# Designing a minibinder against FK506-binding protein 4

The target is the FKBP-type PPIase domain of FK506-binding protein 4 from *Dictyostelium discoideum*.

Target sequence: GKKVGVKYIGKLTNGKTFDSSLRTPFTFRIGIREVIRGWDIGVASMKVGGKRRLTIPADLAYGRSGAPPSIPPNATLIFDVELVSCA

Starting binder: LPSYRIYIVELPDGSRLYLVFNKKARKFSLFRENGGVIPAEIPSEEEVGSSPKALERYFESKGYDVRVSLAREDLTLEELKNVDFKKLKPIKLD

Every structure here is computed, and every effect on binding is a prediction rather than a measurement.

## Round 1: Tyr4 to Ala, Gly35 to Trp, Lys81 to Asp

The binder's Tyr4 (first strand) and Lys81 (second helix) rest against target Pro68 and Pro69, respectively, while its loop residue Gly35 makes a backbone hydrogen bond to target Ser70. With all three swapped, predicted affinity is far lower than for the starting design, which remains the baseline.

The variant cannot be placed reliably on the target. Lost proline contacts or crowding by tryptophan could be responsible.

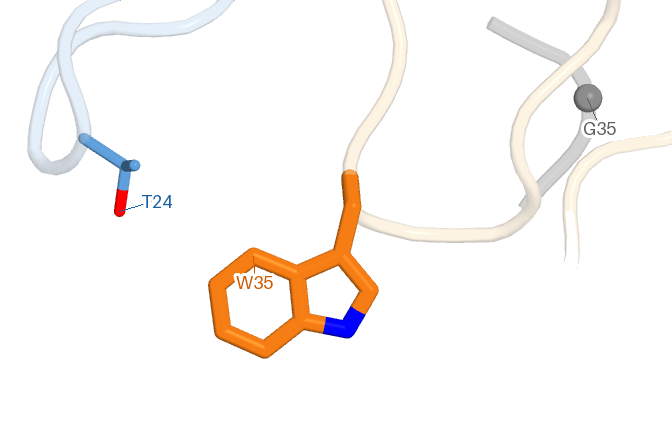
Gly35 to Trp overlaid on the earlier pose near target Thr24, with the old residue gray, the new orange and the target blue. In every panel, a dashed line is a polar contact in that particular model; the text goes by what most predictions agree on, which may be fewer bonds.

## Round 2: Phe31 to Gly, Ile38 to Leu

Phe31, in the binder's third strand, contacts target Ala67 and Pro69. Binder loop residue Ile38 lies against target Phe26, its backbone hydrogen-bonded to target Tyr62. Predicted binding is sharply reduced.

No convincing complex emerges. Losing the aromatic ring is a plausible cause, although leucine may contribute.

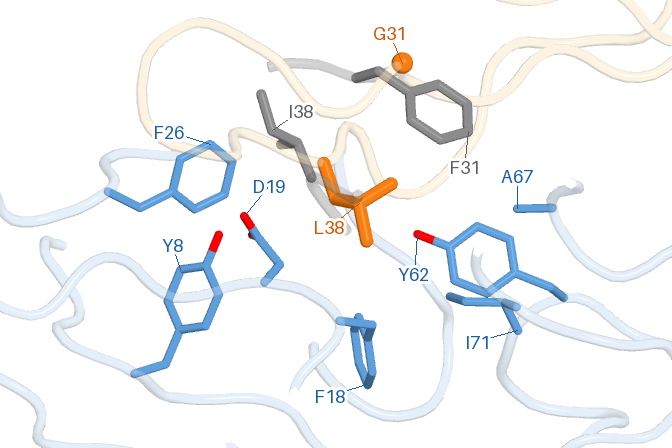
Phe31 to Gly and Ile38 to Leu overlaid on the earlier pose, with target Phe26, Tyr62 and Ala67.

## Round 3: Ala40 to Glu

The binder's loop residue Ala40 only grazes target Glu34, Val35, Ile36 and Tyr62. This single swap leaves predicted affinity much lower.

The binder's placement becomes uncertain. A negative charge probably sits poorly among nonpolar groups and beside the target's acidic Glu34.

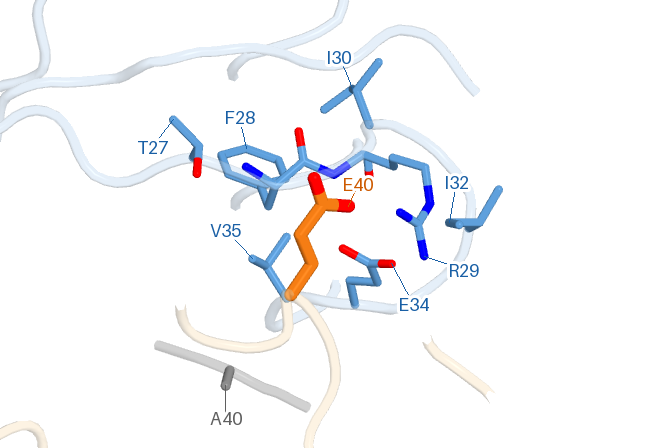
Ala40 to Glu overlaid on the earlier pose, near target Phe28, Glu34 and Val35.

## Round 4: Ile38 to Lys, Lys81 to Val

Binder Ile38 touches target Phe26 and Tyr62, and binder Lys81 meets target Pro69. Together, the swaps greatly reduce predicted binding.

There is no dependable structure to interpret. Burying lysine's charge beside aromatic rings could be costly, but its effect cannot be separated from valine's.

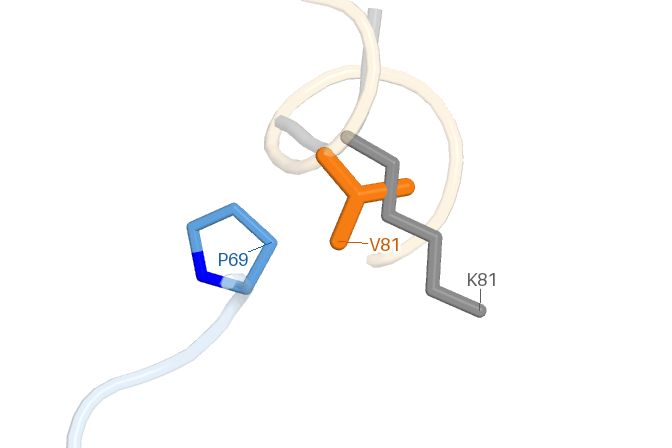
Lys81 to Val overlaid on the earlier pose, beside target Pro69.

## Round 5: Glu41 to Tyr

In the binder's loop, Glu41 lies against target Arg33 and Val35 and shares a backbone hydrogen bond with target Glu34. Predicted affinity is higher with tyrosine, and this variant becomes the baseline.

Tyr41 keeps the same partners. Its ring may cover them better, and removing a negative charge near target Glu34 may also help.

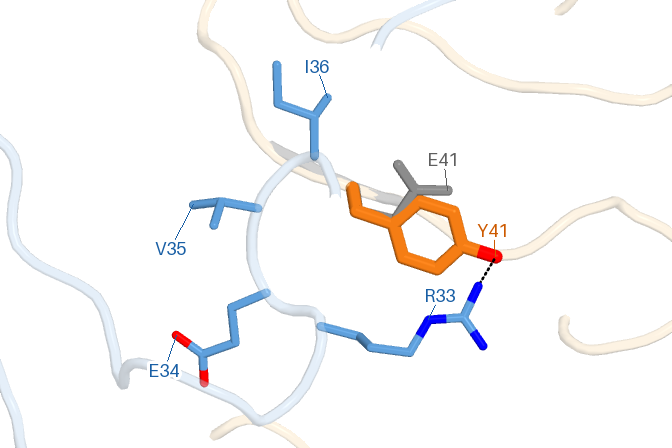
Glu41 to Tyr, with target Arg33, Glu34, Val35 and Ile36.

## Round 6: Ile38 to Pro

This swap alters only binder Ile38, the neighbor of target Phe26 and Tyr62. Predicted binding is essentially unchanged, so the baseline keeps isoleucine.

Proline preserves both contacts, and binder Pro39 now also reaches target Phe26. The loop apparently accommodates proline's restricted backbone.

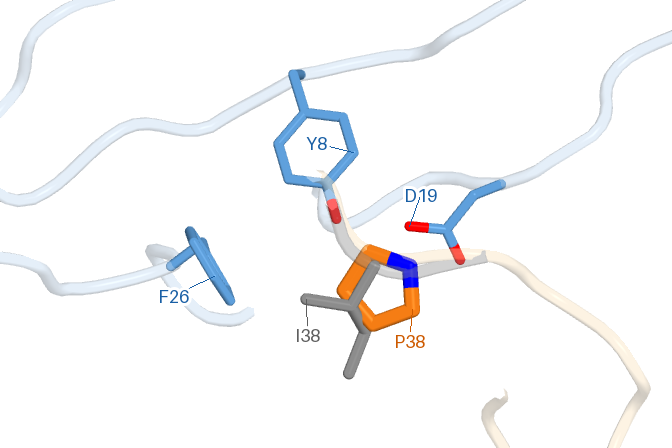
Ile38 to Pro, with target Tyr8, Asp19 and Phe26.

## Round 7: Lys62 to Leu, Tyr64 to Arg

Lys62, in the binder's first helix, hydrogen-bonds through its backbone to target Arg29, and binder loop residue Tyr64 hydrogen-bonds to target Glu34. Predicted binding is improved, and both swaps join the baseline.

Leu62 rests against target Glu34, while Arg64 forms a salt bridge with that glutamate and a hydrogen bond to the backbone of target Thr27. Binder Pro39 also gains contact with target Phe79. The charge pairing is a likely explanation, though neither swap is tested alone.

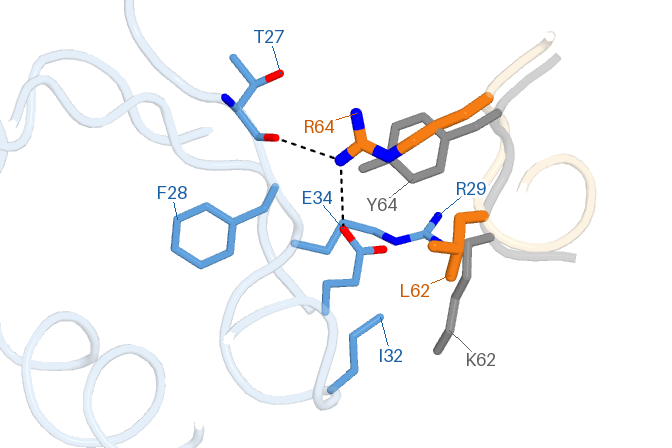
Lys62 to Leu and Tyr64 to Arg, with target Thr27, Arg29 and Glu34.

## Round 8: Ile38 to His, Arg64 to Tyr

Binder Ile38 engages target Phe26 and Tyr62, while binder Arg64 holds target Thr27 and Glu34. Predicted affinity is far lower after these swaps.

His38 still touches Phe26 but loses the backbone hydrogen bond, and Tyr64 finds no lasting partner. Other contacts rearrange, with binder Gly35 releasing target Ser70 and binder Pro39 no longer nestling against target Ile36. The lost polar bonds probably outweigh the packing gained elsewhere.

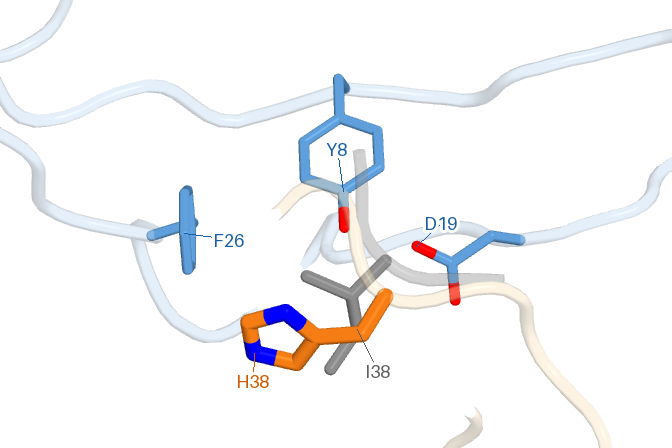
Ile38 to His, with target Tyr8, Asp19 and Phe26.

## Round 9: Arg32 to Pro, Arg64 to Gly, Leu80 to Glu

Binder loop residue Arg32 hydrogen-bonds to target Tyr8 and forms a salt bridge with target Asp19. Binder Arg64 pairs with target Glu34, and Leu80, in the binder's second helix, covers target Pro68 and Pro69. Predicted binding is severely reduced.

No trustworthy bound arrangement remains. Removing the salt bridges and putting a charge against the prolines could each contribute.

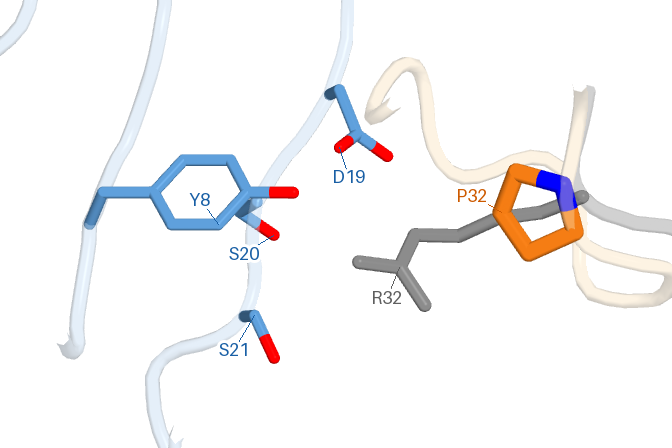
Arg32 to Pro overlaid on the earlier pose, with target Tyr8, Asp19, Ser20 and Ser21.

## Round 10: Ser29 to Ala, Ile38 to Pro, Val68 to Ile

Ser29, in the binder's third strand, brushes target Tyr62, Gly66 and Ala67. Binder Ile38 meets target Phe26 and Tyr62, while Val68, in the binder's fourth strand, has no consistent target contact. Predicted affinity is higher, and all three swaps are carried forward.

Ala29 settles against target Ala67, Pro38 keeps isoleucine's contacts, and Ile68 stays off the interface. Binder Pro39 trades target Phe79 for Phe26. Since proline alone makes little difference in round 6, the gain may come from the other swaps or from the combination.

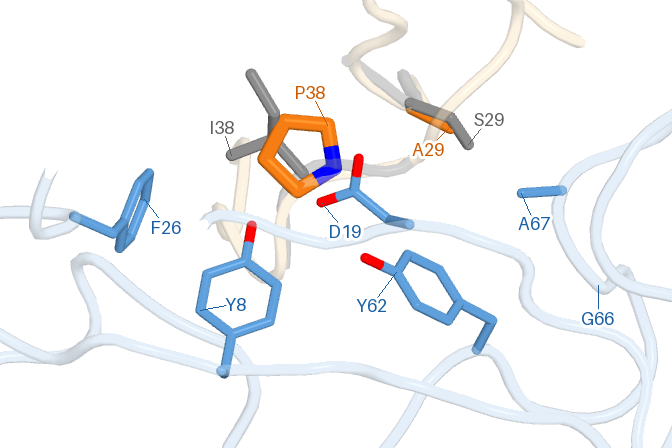
Ser29 to Ala and Ile38 to Pro, with target Phe26, Tyr62 and Ala67.

## Round 11: Pro38 to Lys, Leu62 to Asn

Binder Pro38 contacts target Phe26 and Tyr62, and binder Leu62 leans on target Glu34. The pair of swaps reduces predicted binding.

Lys38 retains proline's contacts, but Asn62 only skims the target. Binder Ala29 and Pro39 lose their packing against target Ala67 and Ile36, respectively, suggesting a looser fit overall.

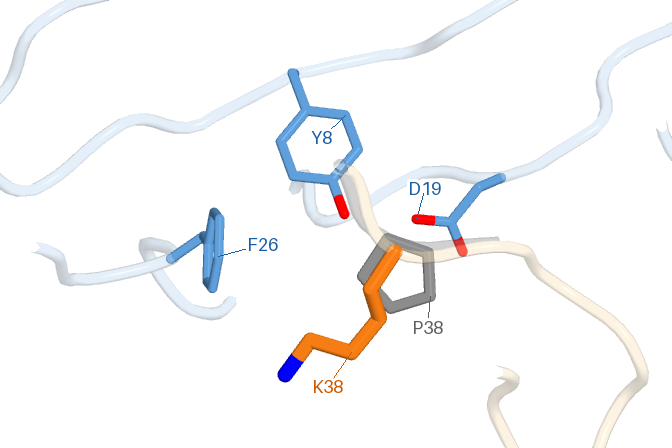
Pro38 to Lys, with target Tyr8, Asp19 and Phe26.

## Round 12: Gly35 to Asp, Pro38 to Tyr, Tyr41 to Phe

In the binder's loop, Gly35 bonds to target Ser70 and Pro38 sits against target Phe26. Binder Tyr41, besides its earlier contacts, now hydrogen-bonds to target Arg33. Predicted affinity is much lower for the variant.

Backbone bonds persist, and binder Arg32 gains a hydrogen bond to target Ser20, but Phe41 loses the one to Arg33. The same Ala29 and Pro39 packing disappears as in round 11. The missing hydroxyl or a more crowded loop may be to blame.

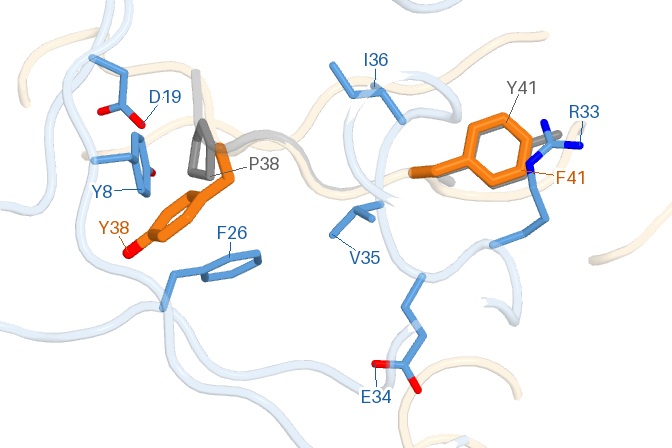
Pro38 to Tyr and Tyr41 to Phe, with target Phe26, Arg33 and Val35.

## Round 13: Leu62 to Arg

Binder Leu62 rests on target Glu34. With arginine there, predicted binding is about unchanged, and leucine stays.

Arg62 instead hydrogen-bonds to the backbone of target Ile32, so one interaction may compensate for the other.

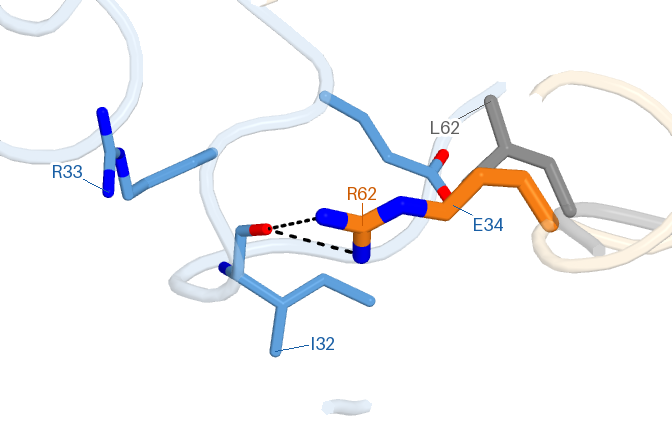
Leu62 to Arg, with target Ile32, Arg33 and Glu34.

## Round 14: Leu77 to Met

Leu77, in the binder's second helix, touches target Pro68. The swap leaves predicted binding practically unchanged and is not kept.

Methionine makes the same contact, suggesting that either nonpolar side chain can cover this proline.

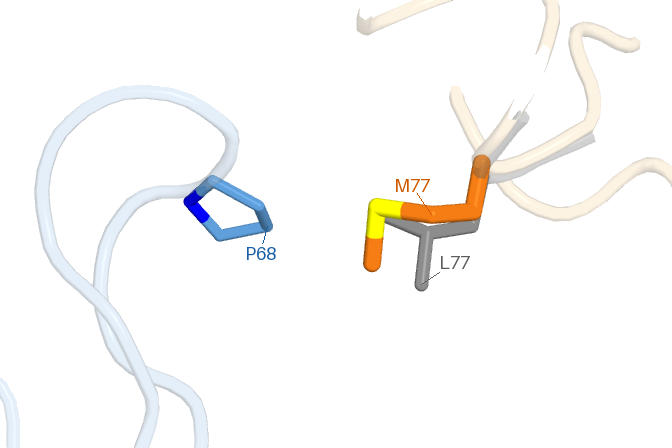
Leu77 to Met, beside target Pro68.

## Round 15: Val37 to Leu, Ala40 to Ile

Binder loop residue Val37 contacts target Tyr62 and Ile71 and pairs its backbone with that of target Phe18. Binder Ala40 makes only glancing contacts. Predicted binding is roughly unchanged, so the baseline stands.

Leu37 adds a backbone hydrogen bond to target Asp19, and Ile40 presses against target Phe26. These gains may be offset as binder Ala29 and Phe31 lose target Ala67, and Phe31 also loses target Pro68.

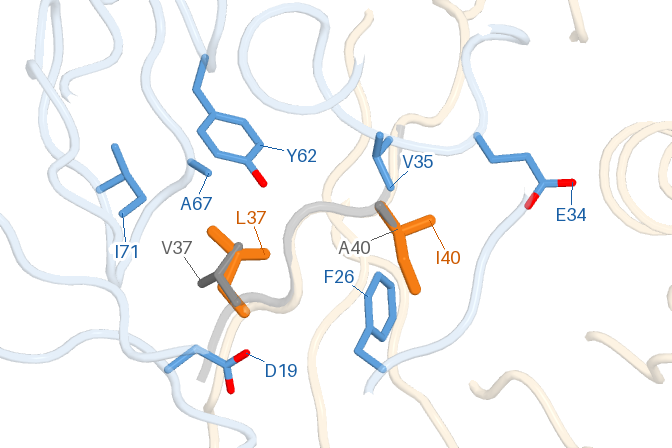
Val37 to Leu and Ala40 to Ile, with target Asp19, Phe26, Tyr62 and Ile71.

## Round 16: Arg32 to Ala, Pro39 to Ala

Binder Arg32 engages target Tyr8 and Asp19. Binder loop residue Pro39 nestles among target Tyr8, Phe26, Ile36 and Trp39, sharing a backbone hydrogen bond with Ile36. With both replaced, predicted affinity is far lower.

The complex is no longer well defined. Alanine cannot form a salt bridge and probably underfills the aromatic pocket, but which loss matters more is unresolved.

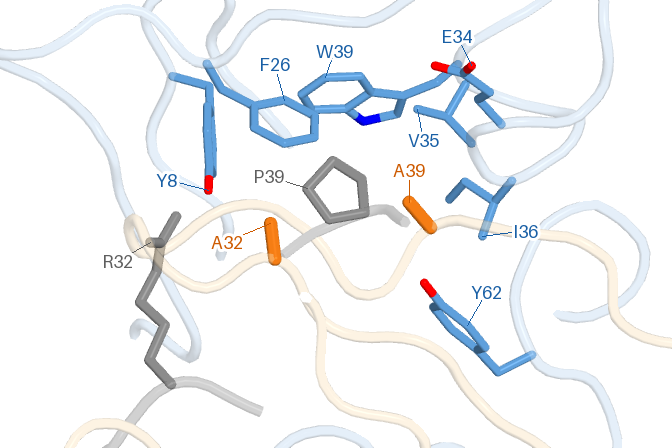
Arg32 to Ala and Pro39 to Ala overlaid on the earlier pose, with target Tyr8, Phe26, Ile36 and Trp39.

## The resulting design

The best design comes from round 10, with predicted affinity far higher than at the start. It carries Ser29 to Ala, Ile38 to Pro, Glu41 to Tyr, Lys62 to Leu, Tyr64 to Arg and Val68 to Ile.

Final binder: LPSYRIYIVELPDGSRLYLVFNKKARKFALFRENGGVPPAYIPSEEEVGSSPKALERYFESLGRDVRISLAREDLTLEELKNVDFKKLKPIKLD

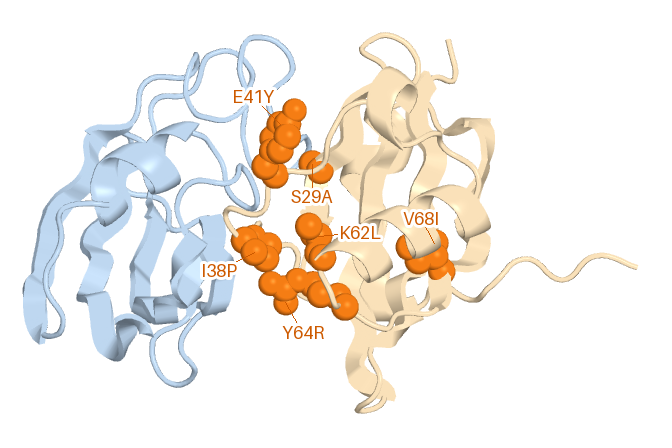
The final complex, with the target pale blue, the binder pale orange and the changed side chains as orange spheres.

## What this target wants

The predictions favor a largely nonpolar binder loop, Val37, Pro38 and Pro39, seated in the target's aromatic pocket and held by backbone hydrogen bonds. Tyrosine is preferred to glutamate at binder position 41, the only gain traced to a single swap. Around the pocket, binder Arg32 and Arg64 supply positive partners for target Asp19 and Glu34.

The target's stretch from Ala67 to Pro69 takes nonpolar cover from binder Tyr4, Ala29, Phe31, Leu77, Leu80 and probably the hydrocarbon part of Lys81. The binder has some freedom, tolerating isoleucine or proline at 38, arginine at 62 and methionine at 77.

The predictions argue against glutamate at binder position 40. From combined swaps only, they also discourage removing the salt-bridging arginines, shrinking Phe31 or Pro39, replacing Gly35, putting lysine or an aromatic ring at 38, and facing the target's prolines with acidic side chains.